Scientist: The target is the plasmid maintenance system killer protein from Duganella: MSFQAKEIRHKGLQRFWNSAGKDTSGISASKAKVTRAILVHLHTARSLDDLRGGLGVSKNFKQLSGHACRYSIEVNANWRITFDCADPHSGELTNIDLEDLHRRGGAKRH

The starting binder is a nanobody, numbered sequentially along its chain: QVQLVESGGGLVQAEGSLRLSCLVSGDTFSYSVMGWYRQAPGKQREFVARISSSGNTFYADSVRGRFTISKDNSKKTLYLQMGSLQPEDTAVYYCRLKSFEDYWGQGTQVTVSS

Here is the predicted structure of the unmutated complex.
Amino acid sequence: MSFQAKEIRHKGLQRFWNSAGKDTSGISASKAKVTRAILVHLHTARSLDDLRGGLGVSKNFKQLSGHACRYSIEVNANWRITFDCADPHSGELTNIDLEDLHRRGGAKRH
Amino acid sequence: QVQLVESGGGLVQAEGSLRLSCLVSGDTFSYSVMGWYRQAPGKQREFVARISSSGNTFYADSVRGRFTISKDNSKKTLYLQMGSLQPEDTAVYYCRLKSFEDYWGQGTQVTVSS
């Protein structure tokens, strides 16, 4: 599995990726290590099952209801990295975003 | 700057064992995905084993049950314990560290003779 930087919809997260982790201005600096680990695993995983195993159980990896093939990974209690994966066994990840669970409007993403 | 130095390769008889080590310089070790790859003469480089930042492991089918990948975060060292070695395991073995950037070692030769 892989992704292109243009598929990162969150501008702060895209800058974080494009700067090789040096620019944390658009994300939580205290969560930079976790965010880096998630992005690295998204870019290197062989499948969704490999991604789930590689992130560990505490990252709360799950599929979002209401959308075909969209998933979320917990950064912390407030924030998730979300993405689309049309082919769970190999494929390019798209529409990568960083979403605030406290926004309360997240129900539309189920 | 990240550098990877493999060691532990050499000549070993079939059914023998060998442990490869990869010493990593830099501070990205603990949150990177790391792995071992190998390249036999005239072949493409192929995946052998991978370990996630959380310690979860994944193996190529050809080595599952014979090889064990592990790491020691305090020593910043990745290991590959190779058992039940066969002549087809003969290759140059490369350490890989994937952070935002992709780092490779210089490789260590493993030769398995009958």

Colleague: All structures and binding effects here are predictions, and none of these binders has been made or tested.

Scientist: The first trial is Phe58Leu in the binder's CDR2, where the phenylalanine rests against the target's Arg46. What happens?

Colleague: Predicted binding is much stronger, so this becomes the current lead. Leu58 lies against the target's Asp50, while the binder's framework Phe47 takes over at Arg46. The binder's Arg50 moves away from that like-charged arginine and adds a hydrogen bond to Asp50's backbone. The smaller side chain probably lets its neighbors settle more comfortably.

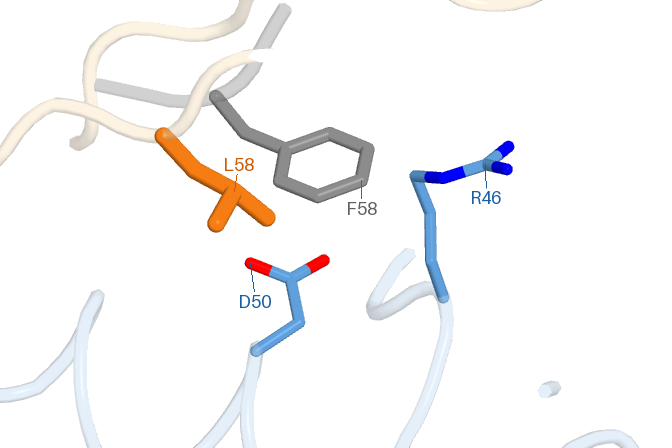
Phe58Leu near the target's Arg46 and Asp50, with the old side chain gray, the new one orange and target residues blue. Here and below, any dashes link polar atoms that lie close in one sampled model; some don't hold up in repeat predictions, and the text doesn't count them.

Scientist: What about Phe100Ile in CDR3? That ring nestles among the target's Phe16, Trp17, Ala20, Gly21 and Arg36.

Colleague: Computed binding goes down sharply, and the binder has no reliable placement. Isoleucine is also hydrophobic, but its branched shape may be a poor substitute for a flat ring.

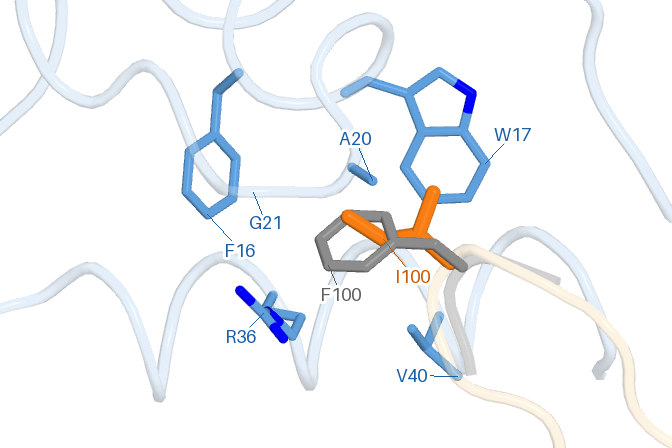
Phe100Ile with the target's Phe16, Trp17, Ala20, Gly21, Arg36 and Val40.

Scientist: And Ser53Gln in CDR2, where the serine only grazes the target's Ala37 and His41?

Colleague: Predicted affinity is essentially unchanged. Glutamine reaches Ala37, but the binder's Ser52 loses its packing against His41, so the two may cancel. The current lead stays.

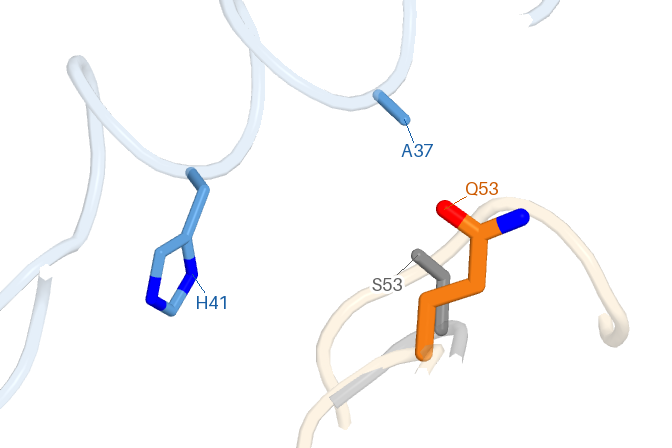
Ser53Gln beside the target's Ala37 and His41.

Scientist: Phe100Tyr adds a hydroxyl to the ring that sits by the target's Phe16 and Trp17. How does it fare?

Colleague: It comes out far behind in the prediction, with no dependable bound structure. Being aromatic is evidently not enough. The site may lack room for the hydroxyl, or a partner to hydrogen-bond with it.

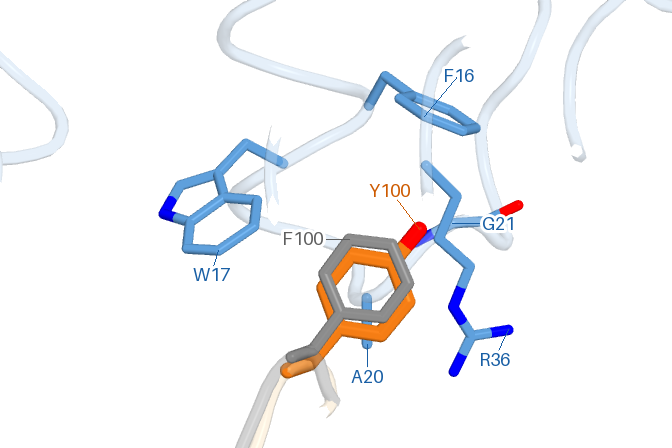
Phe100Tyr among the target's Phe16, Trp17, Ala20, Gly21 and Arg36.

Scientist: Next is Leu58Tyr, replacing the leucine that leans on the target's Asp50.

Colleague: Predicted binding is weaker. Tyr58 packs against the target's Arg46, as phenylalanine did. The binder's Phe47 loses that contact, and its Arg50 is back beside Arg46, without the hydrogen bond to Asp50's backbone. Both rings give the same arrangement, which suggests why leucine suits this position better.

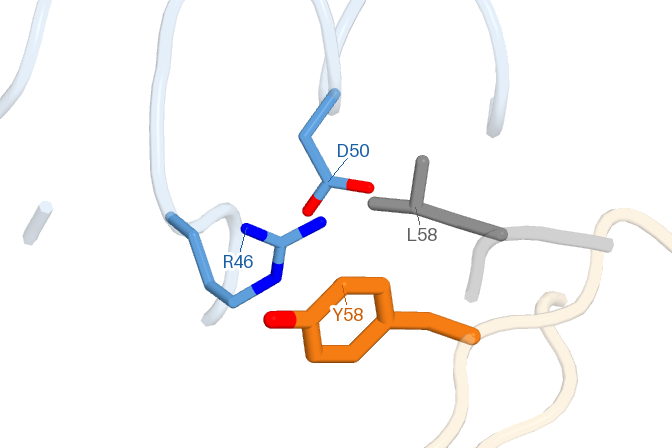
Leu58Tyr with the target's Arg46 and Asp50.

Scientist: The binder's Arg50, in CDR2, makes a salt bridge and a backbone hydrogen bond with the target's Asp50. What does Arg50Asn do?

Colleague: Computed binding stays about level, although asparagine only brushes the target's Arg46 and Asp50. The salt bridge seems dispensable, perhaps because removing a positive charge near Arg46 offsets its loss. The current lead keeps arginine.

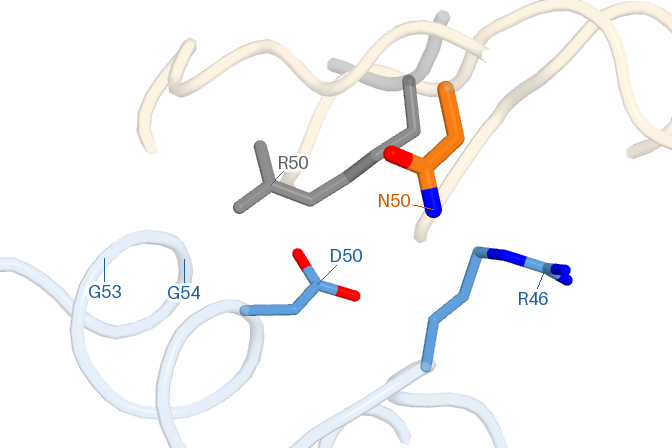
Arg50Asn near the target's Arg46, Asp50, Gly53 and Gly54.

Scientist: How about Ser53Arg, at the serine lightly touching the target's Ala37 and His41?

Colleague: Predicted affinity decreases steeply, and no trustworthy pose emerges. Since glutamine is tolerated, arginine's extra length or its charge may be responsible. That target helix already carries the positive Lys33 and Arg36.

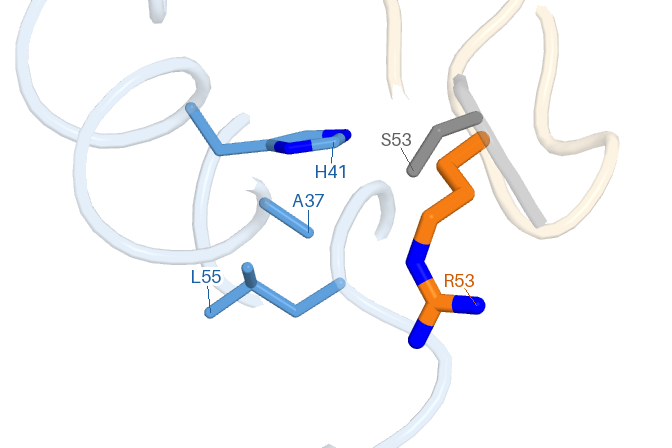
Ser53Arg with the target's Ala37, His41 and Leu55.

Scientist: Then there is Asn56Thr in CDR2. The asparagine hydrogen-bonds to the backbone of the target's Gly53.

Colleague: The two come out about even in the prediction. Threonine makes the same bond, so either small polar side chain appears to serve. Asn56 stays.

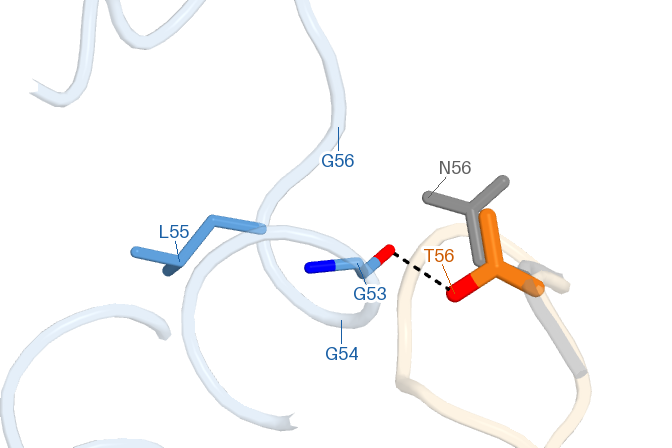
Asn56Thr beside the target's Gly53, Gly54, Leu55 and Gly56.

Scientist: What does Phe100Leu do in the ring's site around the target's Phe16, Trp17 and Arg36?

Colleague: Predicted binding is far weaker, and the pose is uncertain. Together with isoleucine and tyrosine, this suggests that the site favors phenylalanine's particular combination of size, flatness and lack of polar groups.

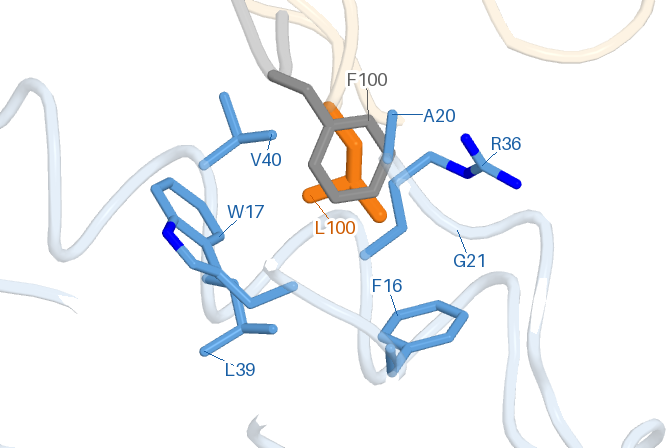
Phe100Leu with the target's Phe16, Trp17, Ala20, Gly21, Arg36, Leu39 and Val40.

Scientist: Next door in CDR3, Ser99 makes only glancing contact with the target's Arg36 and Val40. What about Ser99Asp?

Colleague: Computed binding goes up substantially, and this is now the current lead. Asp99 forms a salt bridge with Arg36. Pairing opposite charges likely explains the gain, and may also steady an arginine that the binder's Phe100 rests against.

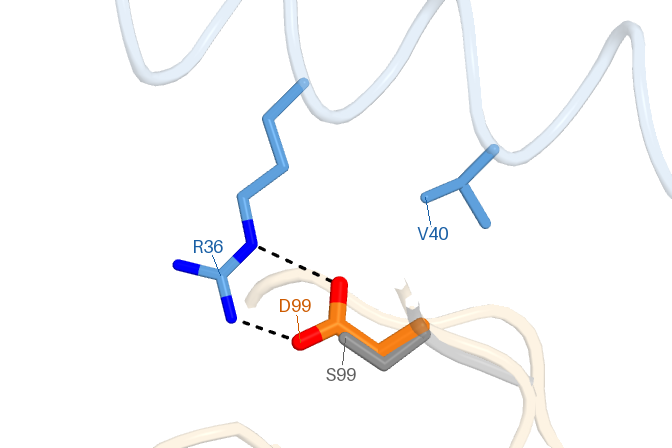
Ser99Asp with the target's Arg36 and Val40.

Scientist: Asp27Ala changes a CDR1 residue with no lasting target contact. What follows?

Colleague: There is little change in predicted affinity. Alanine makes no steady contact either. The binder's neighboring Thr28 gains packing and a hydrogen bond with the target's Arg36, but to no clear benefit, so the swap is not kept.

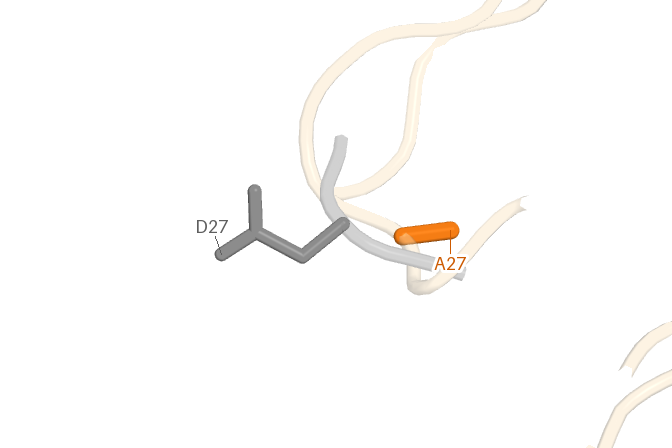
Asp27Ala, with no target residue close enough to be drawn.

Scientist: And Ser53Thr, adding a methyl group where serine skims the target's Ala37 and His41?

Colleague: Predicted binding is much the same, and serine stays. Threonine packs against Ala37, as glutamine did, so that contact alone seems to be worth little.

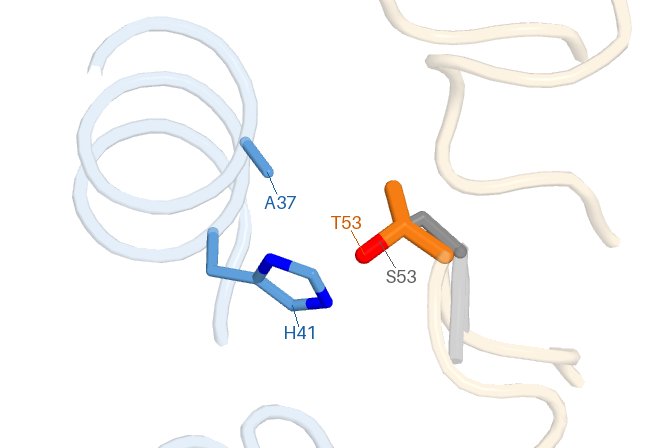
Ser53Thr next to the target's Ala37 and His41.

Scientist: In CDR2, Ser52 lies against the target's His41 and Gly54 and hydrogen-bonds to the glycine's backbone. How does Ser52Asn compare?

Colleague: It comes out behind in the prediction. Asparagine keeps the hydrogen bond but loses the packing, and the binder's Ser54 loses its own bond to Gly54. A larger side chain may disturb the close fit between the two loops.

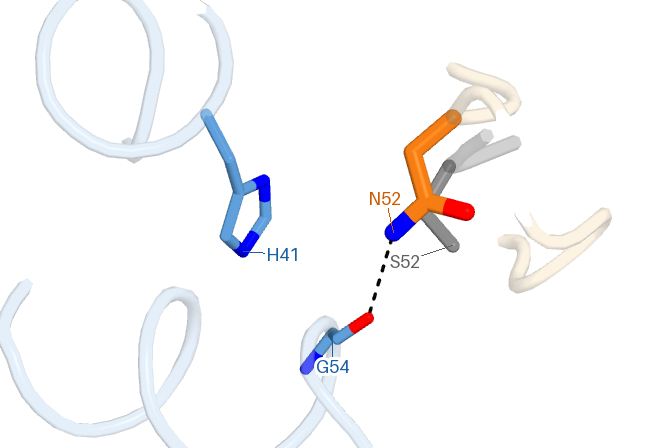
Ser52Asn with the target's His41 and Gly54.

Scientist: What about Arg50Thr, replacing the binder arginine that pairs with the target's Asp50?

Colleague: Predicted affinity decreases. Threonine has no stable target contact, the binder's Ser54 loses its hydrogen bond, and its Asn56 shifts from the target's Gly53 to Gly54. Asparagine also gave up the salt bridge without a clear cost, so threonine's short, branched shape and the shifted CDR2 contacts are likelier causes.

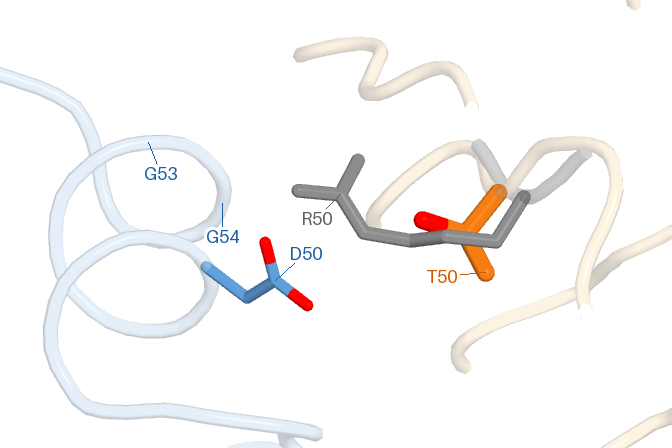
Arg50Thr near the target's Asp50, Gly53 and Gly54.

Scientist: This trial combines Val33Thr in CDR1, Ser52Tyr in CDR2, and Lys98Thr and Asp99Asn in CDR3. On the target, Val33 touches His41 and Thr44, and Ser52 touches His41 and Gly54. Lys98 packs against His43 and Thr44 and hydrogen-bonds to His43, while Asp99 pairs with Arg36.

Colleague: Computed binding goes down a long way. Thr33 makes only faint contact, and Tyr52 trades the hydrogen bond to Gly54 for one to the target's Asp50. Thr98 keeps Thr44 but loses His43, and Asn99 lies against the target's Val40 with no salt bridge. Losing that charge pair plausibly contributes, but the four swaps cannot be separated.

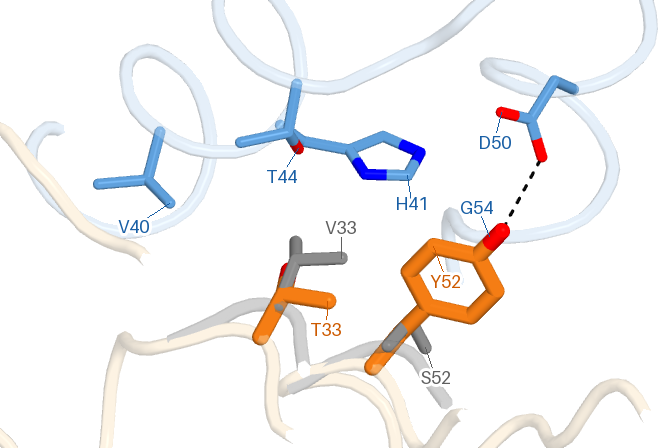
Ser52Tyr and Val33Thr with the target's Val40, His41, Thr44, Asp50 and Gly54.

Scientist: Another trial combines Tyr31Leu and Met34Leu in CDR1 with Ser53Glu and Ser54Ala in CDR2. Tyr31 rests on the target's Lys33 and Arg36, and Met34 has no regular target contact. Ser53 grazes the target's Ala37 and His41, and Ser54 hydrogen-bonds to its Gly54 backbone.

Colleague: Predicted binding is stronger, and all four carry forward into the current lead. Leu31 retains Arg36, while Leu34 still has no steady contact. Glu53 packs against Ala37 and hydrogen-bonds to His41. Ala54 gives up its bond, but the binder's Asn56 gains one to Gly54. An acid may suit this positively charged helix, though no swap can be credited individually.

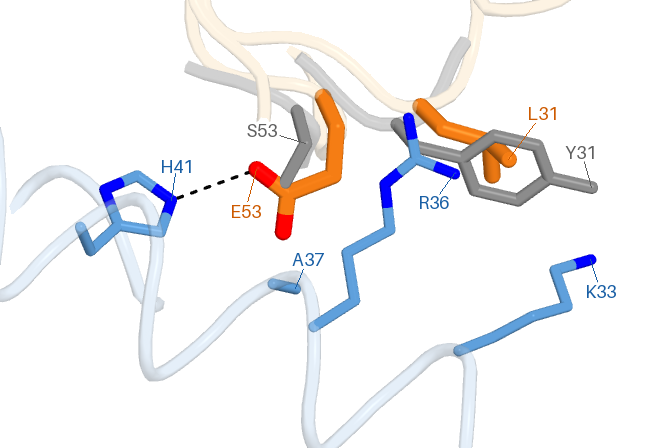
Tyr31Leu and Ser53Glu with the target's Lys33, Arg36, Ala37 and His41.

Scientist: What happens with Lys98Phe? The lysine lies along the target's His43 and Thr44 and hydrogen-bonds to the histidine.

Colleague: Predicted affinity decreases greatly. The ring touches more of the target, reaching Trp17 and Val40 as well as His43 and Thr44. However, the bond to His43 disappears, as does one from the binder's Arg96 to Thr44. Added hydrophobic packing apparently cannot replace those polar links.

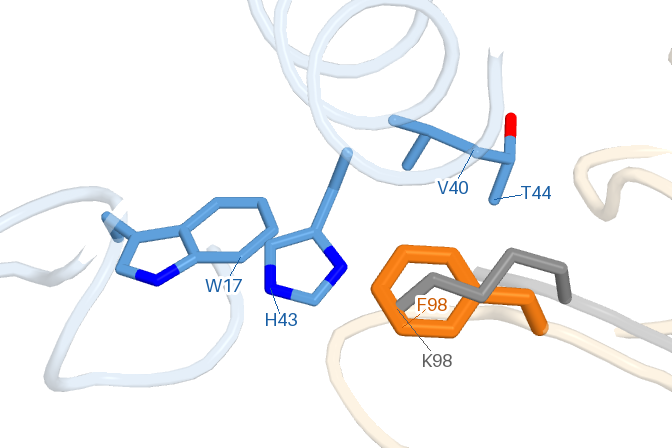
Lys98Phe with the target's Trp17, Val40, His43 and Thr44.

Scientist: And Glu101Pro, at a CDR3 residue that has no persistent target contact?

Colleague: It falls far behind in the prediction, with no convincing bound pose. Direct contacts do not explain this. Proline restricts the backbone and removes its amide hydrogen, which could distort the loop presenting the binder's Asp99 and Phe100.

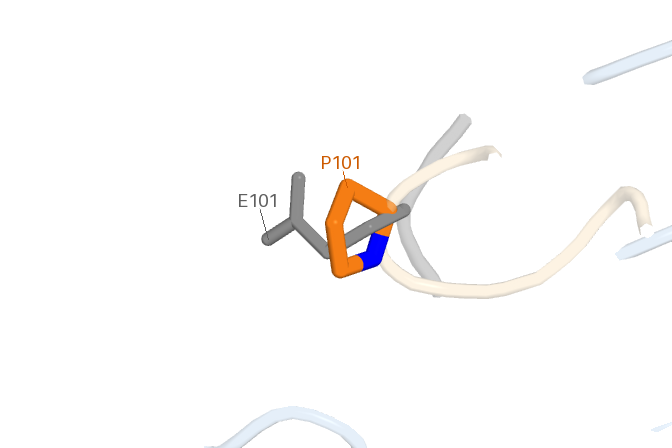
Glu101Pro, with no target residue near enough to be shown.

Scientist: Which design is best overall?

Colleague: The one with Tyr31Leu, Met34Leu, Ser53Glu, Ser54Ala, Phe58Leu and Ser99Asp. Its interface is modelled with confidence, and its predicted binding is much stronger than the starting binder's.

Its sequence is: QVQLVESGGGLVQAEGSLRLSCLVSGDTFSLSVLGWYRQAPGKQREFVARISEAGNTLYADSVRGRFTISKDNSKKTLYLQMGSLQPEDTAVYYCRLKDFEDYWGQGTQVTVSS

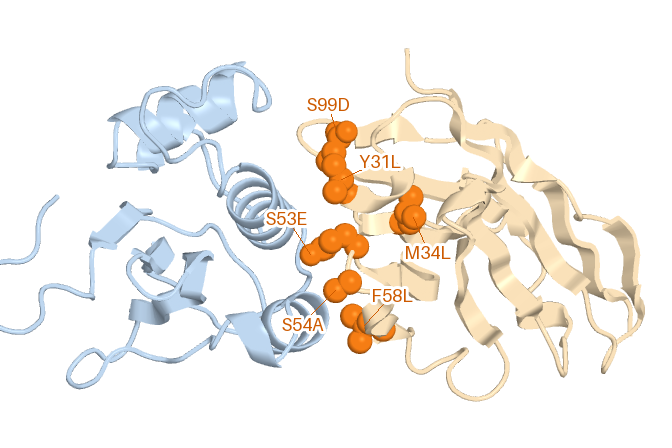
The whole final complex, with the target pale blue, the binder pale orange and side chains that differ from the start as orange spheres.

Scientist: So what does this target want from a binder?

Colleague: In CDR3, the predictions favor phenylalanine at 100 against the target's Phe16 and Trp17, aspartate at 99 to pair with its Arg36, and lysine at 98 to hydrogen-bond with its His43.

In CDR2, they favor leucine at 58, a small serine at 52 against the target's Gly54, and asparagine or threonine at 56 to bond with the backbone of its Gly53. Position 50 accepts arginine or asparagine. Position 53 tolerates neutral polar residues, and glutamate there belongs to a favorable combination.

They argue against isoleucine, leucine or tyrosine at binder position 100, rings at 58, phenylalanine at 98, arginine at 53, asparagine at 52, threonine at 50 and proline at 101. Matching shape, charge and hydrogen bonds appears to matter more than simply touching more of the target.